Changing a nanobody against a Roadblock/LAMTOR2 domain protein

The target was a Roadblock/LAMTOR2 domain-containing protein from Methanosarcinales: MSRKNTLDNMFQWVRQDLSNIGGVKMSLVASRDGYIFSQPDKSNTEKYTKASATLLRTADNAMSKSGQNCLKRVIIDYPNERLIATRAGPKALVAVLIEPNTELDHIIPELDRAAWKVQEIL

The starting nanobody, numbered sequentially rather than by an antibody scheme, was: QVKLEESGGGLVQAGGSLRLSCAASGSTSSISFMGWFRQAPGKEREFVADISRKSGSAYYADSVKGRFTIYRDNYKNTVYLQMNSLKPEDTAVYYCNAYVVSTGQIYWGQGTQVTVSS

The predicted pose of the binder on its target:
């Protein structure tokens, strides 16, 4: 059972904006190490949070030798859902779980705005 | 506890410029972000621009990048939206908002009409 805390209260409105987009099943805000800052009530998001942090870190490490600076996001397509995790400054990430047929052009701008807000809050 | 008052709307020809203002009063030291949304008749409210109180950093919708600039005055209680190269599709009621991160509270102004004629 998650307990409402200061970080969850600070980020719940950022997540609510994402949750209002058609096709979004779940949203979360976490540290780059996978510590959950904010998640929906009565949700088990730990596996998605860990996956998001691991994938961003792994992809960033893989690209560092190519001269790439920082990866912005990773996208994982599953048969029944898509996970999008976006860097939110050096300390955090924002991730969404969406229906597989959701138009990315409607999601990515809002996800990037959410990530910008998270970065500015921290 | 935060009151927002927009001004600066009006009628302008396409290609013209307009500057909107939003003055915040009340518990303004708690405001984390201020920004602008717009709503055209029969359409959903649409994000335009945000500015962070902490850093002064701004974020823009793709449809207005390069044409609109959000900024604030030195006293940090008024934000402006400079709108250049206006198009008929920019016609809408423009709403100022303020977001207080510590409480999650969002405050809205009453809106100011912008009409861009051909």
């Amino acid at each position: 059972m998650s307990r409402k805390n200061t970080l969850d209260n600070m980020f719940q409105w950022v997540r609510q904006d994402l949750s209002n987009i058609g096709g979004v099943k779940m949203s979360l805000v976490a540290s780059r190490d996978g510590y959950i800052f904010s998640q929906p009530d009565k949700s088990n998001t730990e596996k998605y949070t860990k996956a998001s942090a691991t994938l961003l870190r792994t992809a960033d490490n893989a690209m560092s030798k190519s001269g790439q600076n920082c990866l912005k996001r990773v996208i994982i397509d599953y048969p029944n859902e898509r996970l999008i995790a976006t860097r939110a400054g050096p300390k955090a990430l924002v991730a969404v779980l969406i229906e597989p047929n959701t138009e990315l052009d409607h999601i990515i701008p809002e996800l990037d705005r959410a990530a910008w807000k998270v970065q500015e809050i921290l | 506890q935060v009151k927002l008052e927009e001004s600066g709307g009006g009628l302008v020809q396409a290609g013209g410029s307009l500057r909107l203002s939003c003055a915040a009063s009340g518990s303004t030291s708690s405001i984390s972000f201020m920004g602008w949304f717009r709503q055209a008749p029969g359409k959903e409210r649409e994000f335009v621009a945000d500015i962070s109180r902490k850093s002064g950093s701004a974020y823009y919708a793709d449809s207005v990048k390069g044409r609109f600039t959000i900024y604030r005055d030195n006293y940090k209680n008024t934000v402006y939206l400079q709108m250049n190269s206006l198009k008929p599709e920019d016609t809408a009621v423009y709403y100022c908002n303020a977001y207080v991160v510590s409480t999650g509270q969002i405050y809205w102004g009453q809106g100011t009409q912008v009409t861009v004629s051909s």

All structures and binding effects here were computed, and none was measured.

The S52K/Y59F/G104K variant was predicted to bind far worse than the starting nanobody, its parent, and had no reliable pose. Binder S52 in CDR2 had packed against target W116 and E120 and hydrogen-bonded to E120. A long lysine may not have fitted there, although the three changes could not be separated.

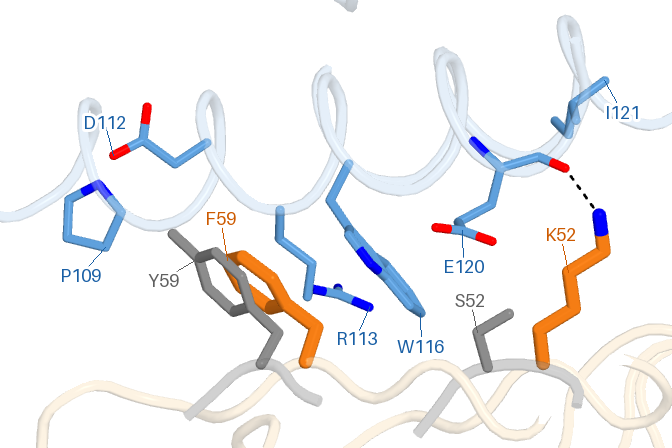
Y59F and S52K near target R113, W116 and E120, with old side chains gray, new ones orange and target residues blue. Throughout, dashed lines are the polar contacts of just the one model drawn; the description keeps to bonds found in a majority of the models.

With S52N/S57V, also in CDR2, the modelled nanobody bound far worse. N52 kept a hydrogen bond to target E120, but V57, lacking a hydroxyl, replaced serine's hydrogen bond to target W116 with packing. Binder K54 also lost its bond to the backbone of target L122.

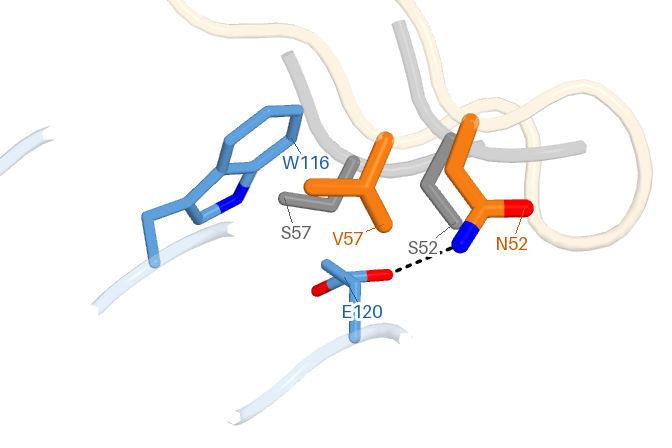
S52N and S57V beside target W116 and E120.

Predicted affinity after A58S/Y59D/S102R turned out much lower, and the pose was uncertain. Binder A58 and S102 had made little or no contact, whereas Y59 had lain against target D112, R113 and W116. Swapping that ring for a short acid near D112 was the likeliest problem.

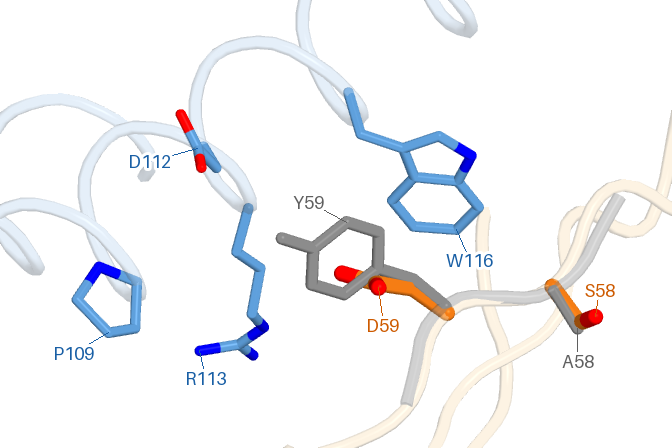
Y59D and A58S laid onto the parent's pose, near target D112, R113 and W116.

I51Y/V101I/T103S yielded a predicted binder equivalent to the parent. In CDR3, the larger I101 added target W13 and V14 to valine's contacts with M10 and I121, while binder positions 51 and 103 stayed peripheral. Losses elsewhere, including binder D50's salt bridge to target K117, may have offset this, and the parent was kept.

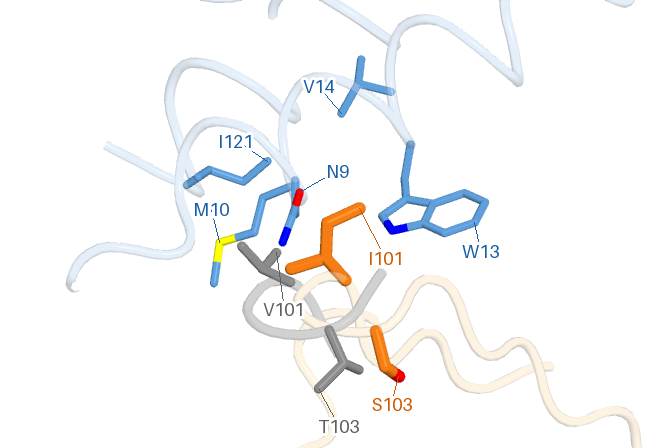
V101I and T103S near target M10, W13, V14 and I121.

The S52D/Y59H/V101A variant probably bound worse, by the model's estimate. The nanobody adopted a different pose, with H59 bonding to target D17 and K117 and D52 lying near the like-charged target E110. In the original pose, an acid at 52 would have faced target E120, which may have encouraged the move.

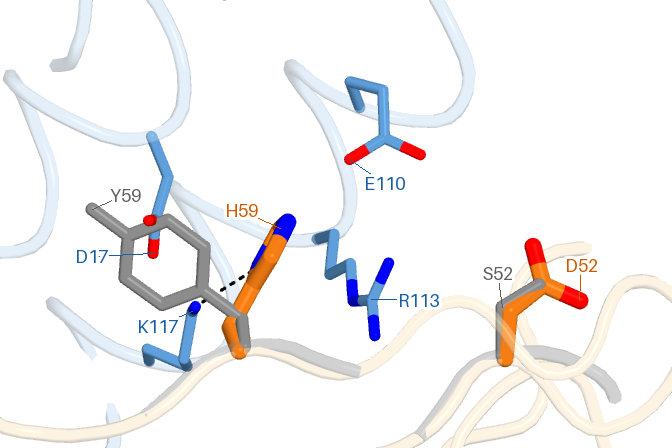
Y59H and S52D near target D17, E110, R113 and K117, with the old binder laid onto the new pose.

For Y59F/I106V, the prediction was better binding, and this design became the parent. F59 covered target D112, R113 and W116 as tyrosine had, so the hydroxyl seemed dispensable. V106 in CDR3 packed against target W13, where isoleucine had made no lasting contact. Either change could have supplied the gain.

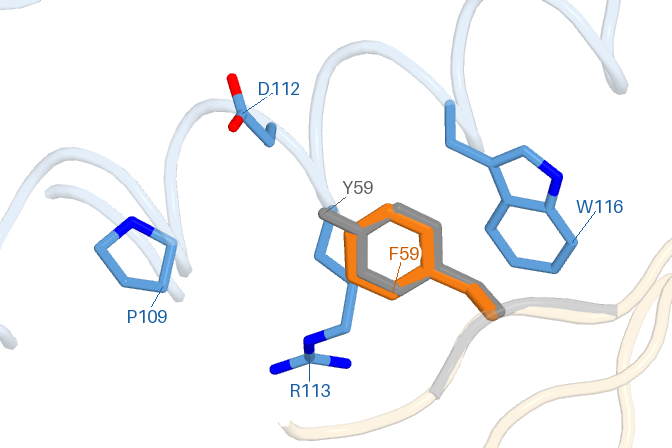
Y59F beside target P109, D112, R113 and W116.

Computed affinity following I51V/A58E was essentially unchanged, so the parent stayed. Both CDR2 positions only grazed target W116 before and after, which probably explained why even a new charge was tolerated.

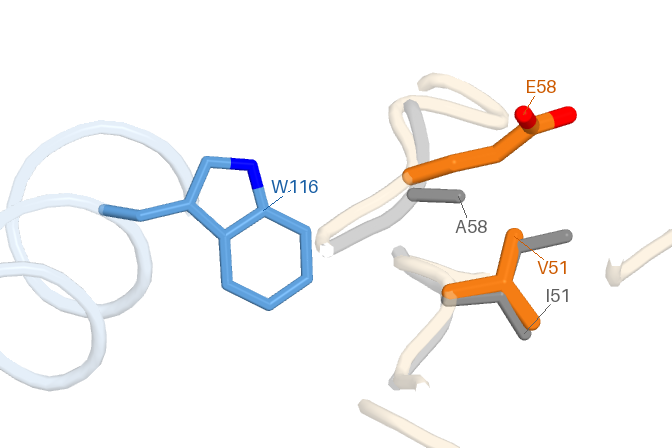
I51V and A58E near target W116.

D50W/S57R gave a far looser predicted binder, with no dependable pose. Binder D50, at the start of CDR2, had formed salt bridges with target R113 and K117, and S57 had hydrogen-bonded to target W116. Tryptophan removed the complementary charge, and both replacements added considerable bulk.

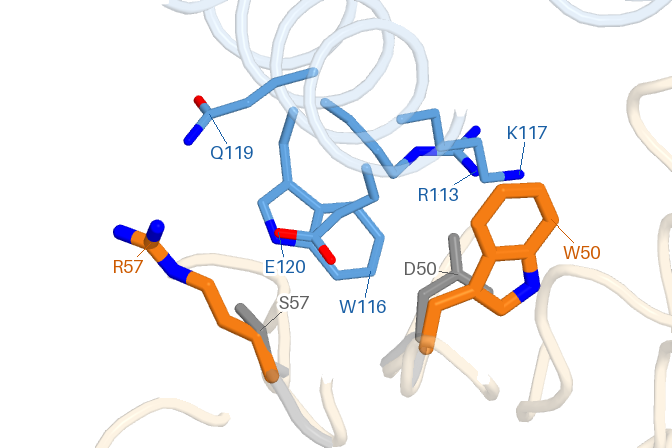
D50W and S57R laid onto the parent's pose, near target R113, W116, K117 and E120.

The D50S/A58I variant was expected to bind far worse and could not be placed reliably. Serine is small, so crowding at 50 was an unlikely cause. Since binder position 58 had already accepted glutamate, suspicion fell on the missing charge opposite target R113 and K117.

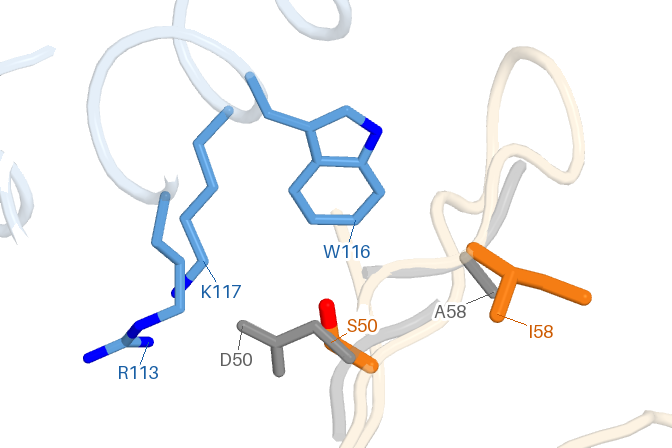
D50S and A58I laid onto the parent's pose, near target R113, W116 and K117.

With S57R/G104Y, the model indicated worse binding. R57 exchanged the hydrogen bond to target W116 for a salt bridge with E120, and Y104 in CDR3 packed against target N9 and M10, where glycine had hardly reached. These attractive-looking contacts did not explain the decline, though the lost serine bond may have mattered.

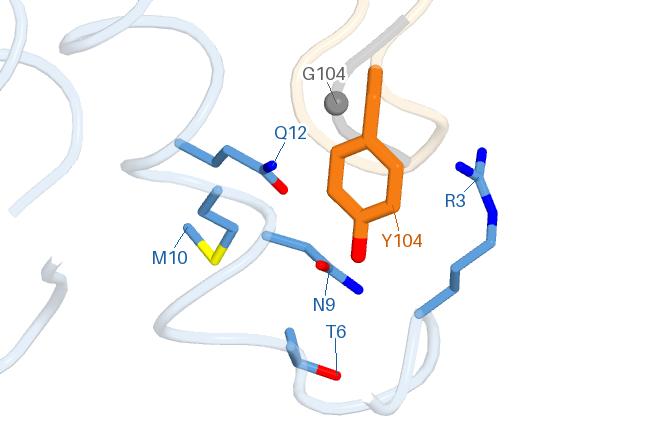
G104Y near target T6, N9 and M10.

Predicted affinity after D50L/G104N fell sharply, and no trustworthy pose emerged. Binder G104 had been marginal to the interface. Leucine is roughly aspartate's shape but cannot pair with target R113 or K117, again suggesting that charge mattered at binder position 50.

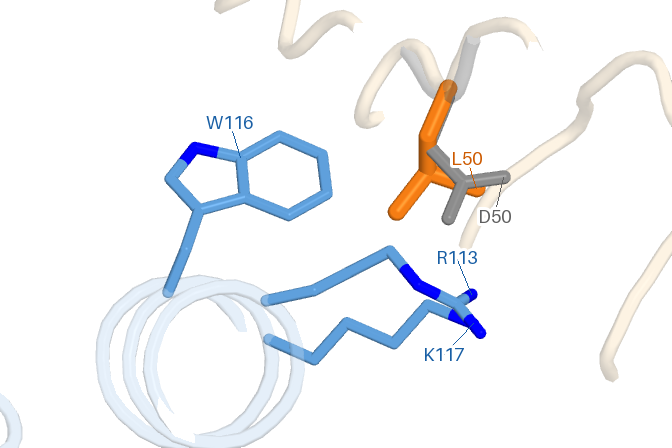
D50L laid onto the parent's pose, near target R113, W116 and K117.

F33W/D50G produced a looser binder in the prediction, and a different pose. Binder F33 in CDR1 had packed against target W116, K117, E120 and I121, whereas W33 lay against M10, W13 and I121. G50 made no steady contact. The larger ring, the lost salt bridges or both could have displaced the nanobody.

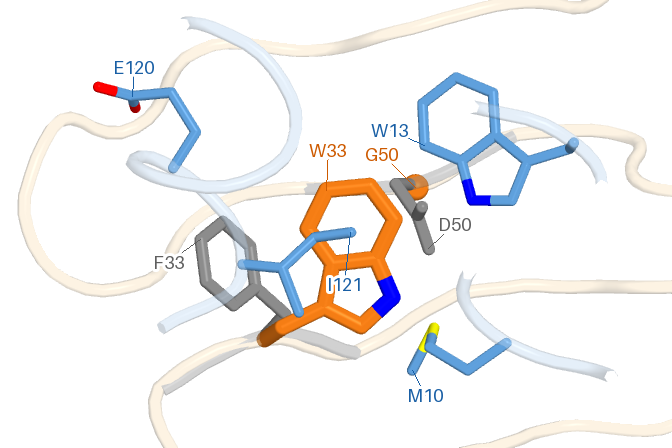
F33W and D50G with target M10, W13, E120 and I121, the old binder laid onto the new pose.

The Y99F/V106T variant was predicted to bind better and became the parent. F99 in CDR3 kept the packing on target W13 but gave up tyrosine's hydrogen bond to the M10 backbone. T106 lost contact with W13, and binder D50 lost its bridge to target K117. The contacts did not explain the gain, though a plain ring may have suited this hydrophobic patch.

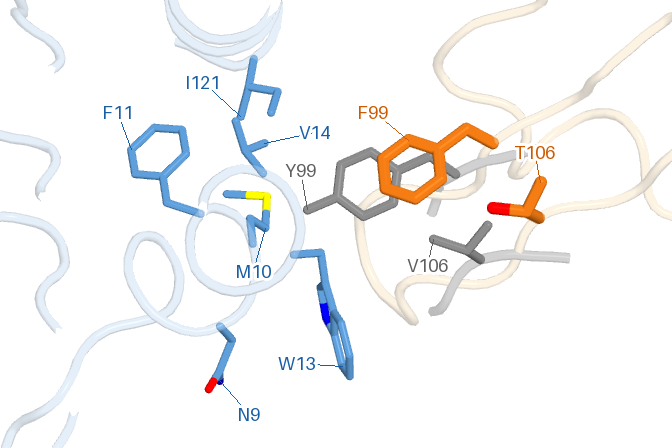
Y99F and V106T near target M10, W13 and I121.

For S32A/V101A/T103S, modelled binding was stronger, and all three changes were carried forward. A101 gave up contact with target I121, kept M10 and formed a backbone hydrogen bond to N9, while A32 and S103 only brushed the target. Binder F33 gained target W13, F99 gained M10, and S57 added a hydrogen bond to E120. Smaller side chains may have let the loops settle closer, but V101A had also appeared in a weaker design and could not take sole credit.

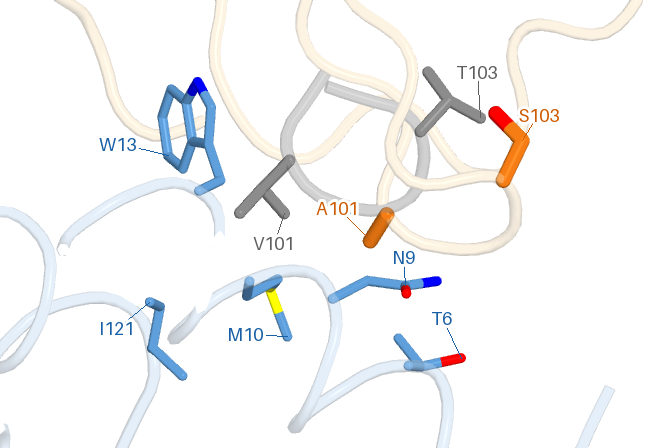
V101A and T103S near target N9, M10, W13 and I121.

Computed affinity following I51V/F59H was much lower. H59 touched the same target residues as phenylalanine, D112, R113 and W116, but binder F33, F99 and A101 lost their newly gained contacts. Because I51V had been tolerated earlier, the smaller, more polar ring at 59 was the likelier cause.

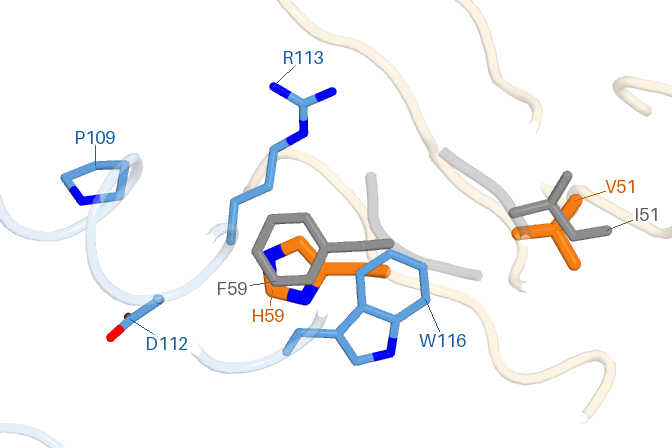
F59H and I51V near target D112, R113 and W116.

D50M/S57M/F59M yielded a much looser predicted binder in a different pose. M50 had no salt bridge to target R113, M57 replaced hydrogen bonds to target W116 and E120 with packing, and M59 moved to target M10 and W13. Flexible hydrophobic side chains apparently could not substitute for a charge, a hydroxyl and a ring.

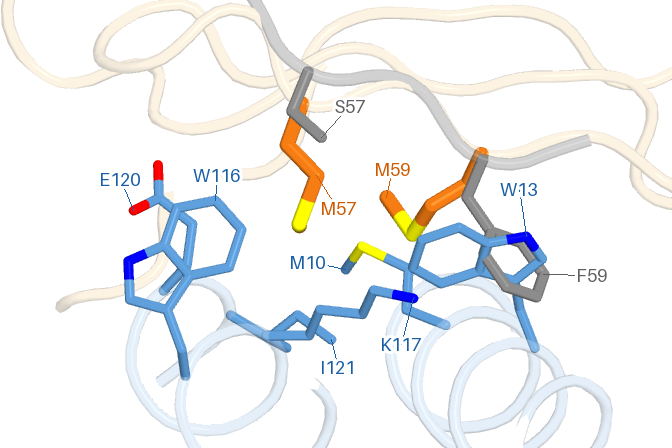
S57M and F59M near target M10, W13, W116 and E120, with the old binder laid onto the new pose.

The F33Y/S57G/F99I variant was expected to bind far worse. Y33 gained a hydrogen bond to the backbone of target K117 but lost packing on W13, E120 and I121. G57 lost both of serine's hydrogen bonds, and I99 kept only target W13. Binder S52 and A101 lost hydrogen bonds too, so the damage was spread across all three loops.

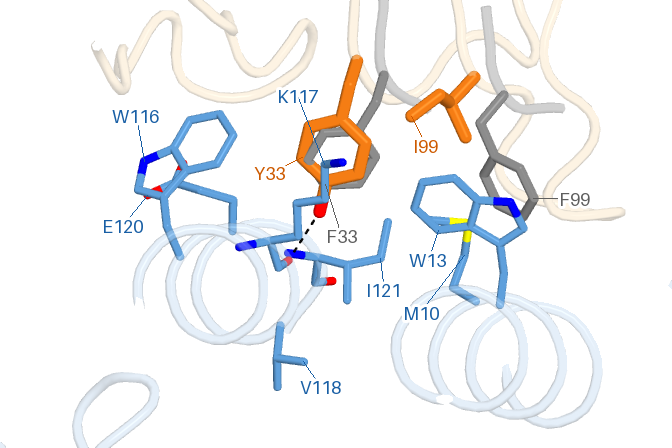
F33Y and F99I near target M10, W13, W116 and K117.

With F33D/I51K/S57K, predicted binding was far weaker and the pose shifted. Of the five target residues that F33 had covered, D33 retained only W13. K51 made no lasting contact, and K57 merely skimmed target W116 and E120. The new charges seemed poor replacements for ring packing and short hydrogen bonds.

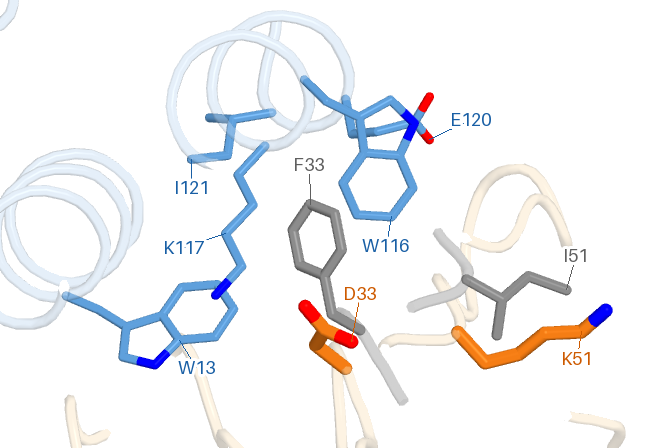
F33D and I51K near target W13, W116, K117 and E120.

Modelled affinity after D50W/F99I dropped steeply, leaving no credible pose. The changes removed the acid that had paired with target R113 and the ring that had covered target N9, M10 and W13. Either loss could have been responsible.

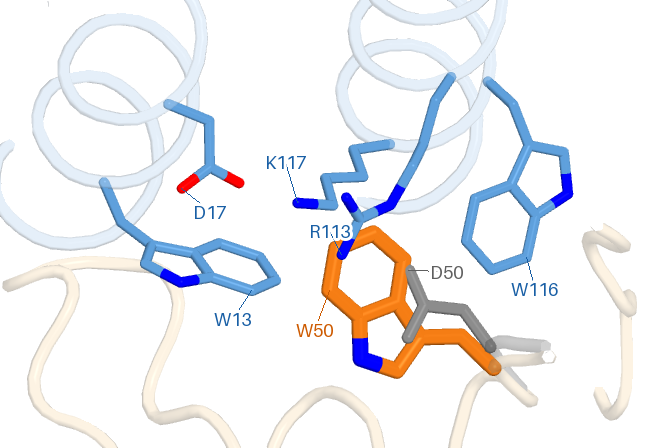
D50W laid onto the parent's pose, near target R113, W116 and K117.

The best design overall carried S32A/Y59F/Y99F/V101A/T103S/I106T. It had a confidently modelled interface and was predicted to bind far better than the starting nanobody. Its sequence was: QVKLEESGGGLVQAGGSLRLSCAASGSTSSIAFMGWFRQAPGKEREFVADISRKSGSAFYADSVKGRFTIYRDNYKNTVYLQMNSLKPEDTAVYYCNAFVASSGQTYWGQGTQVTVSS

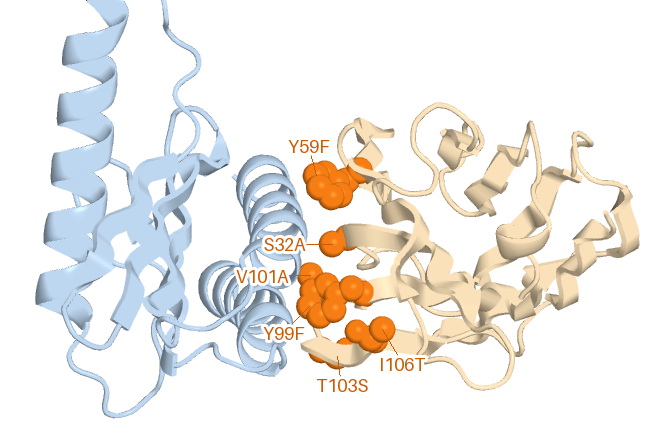
The final complex, with the target pale blue, the binder pale orange and the changed side chains as orange spheres.

The predictions favored a binder that spanned two helical stretches of the target. Around target R113, W116 and E120, they favored aspartate at binder position 50 to pair with R113, phenylalanine at 59 for packing, and serines at 52 and 57 for hydrogen bonds. Binder F47, K54 and S55 also made contacts there but were never varied. Against target N9, M10 and W13, they favored phenylalanine at 99 and, in the final combination, a small alanine at 101 whose backbone reached N9. Phenylalanine at 33 bridged the two stretches.

Binder positions 51 and 58 tolerated some variation. The changes to avoid were removing the acid at 50, replacing the serines at 52 or 57, putting nonaromatic or more polar side chains such as histidine at 59, and exchanging F33 or F99 for the other rings, acids or aliphatic groups tried. Because changes always came in groups, these preferences were inferences, and additional contacts alone did not reliably improve predicted binding.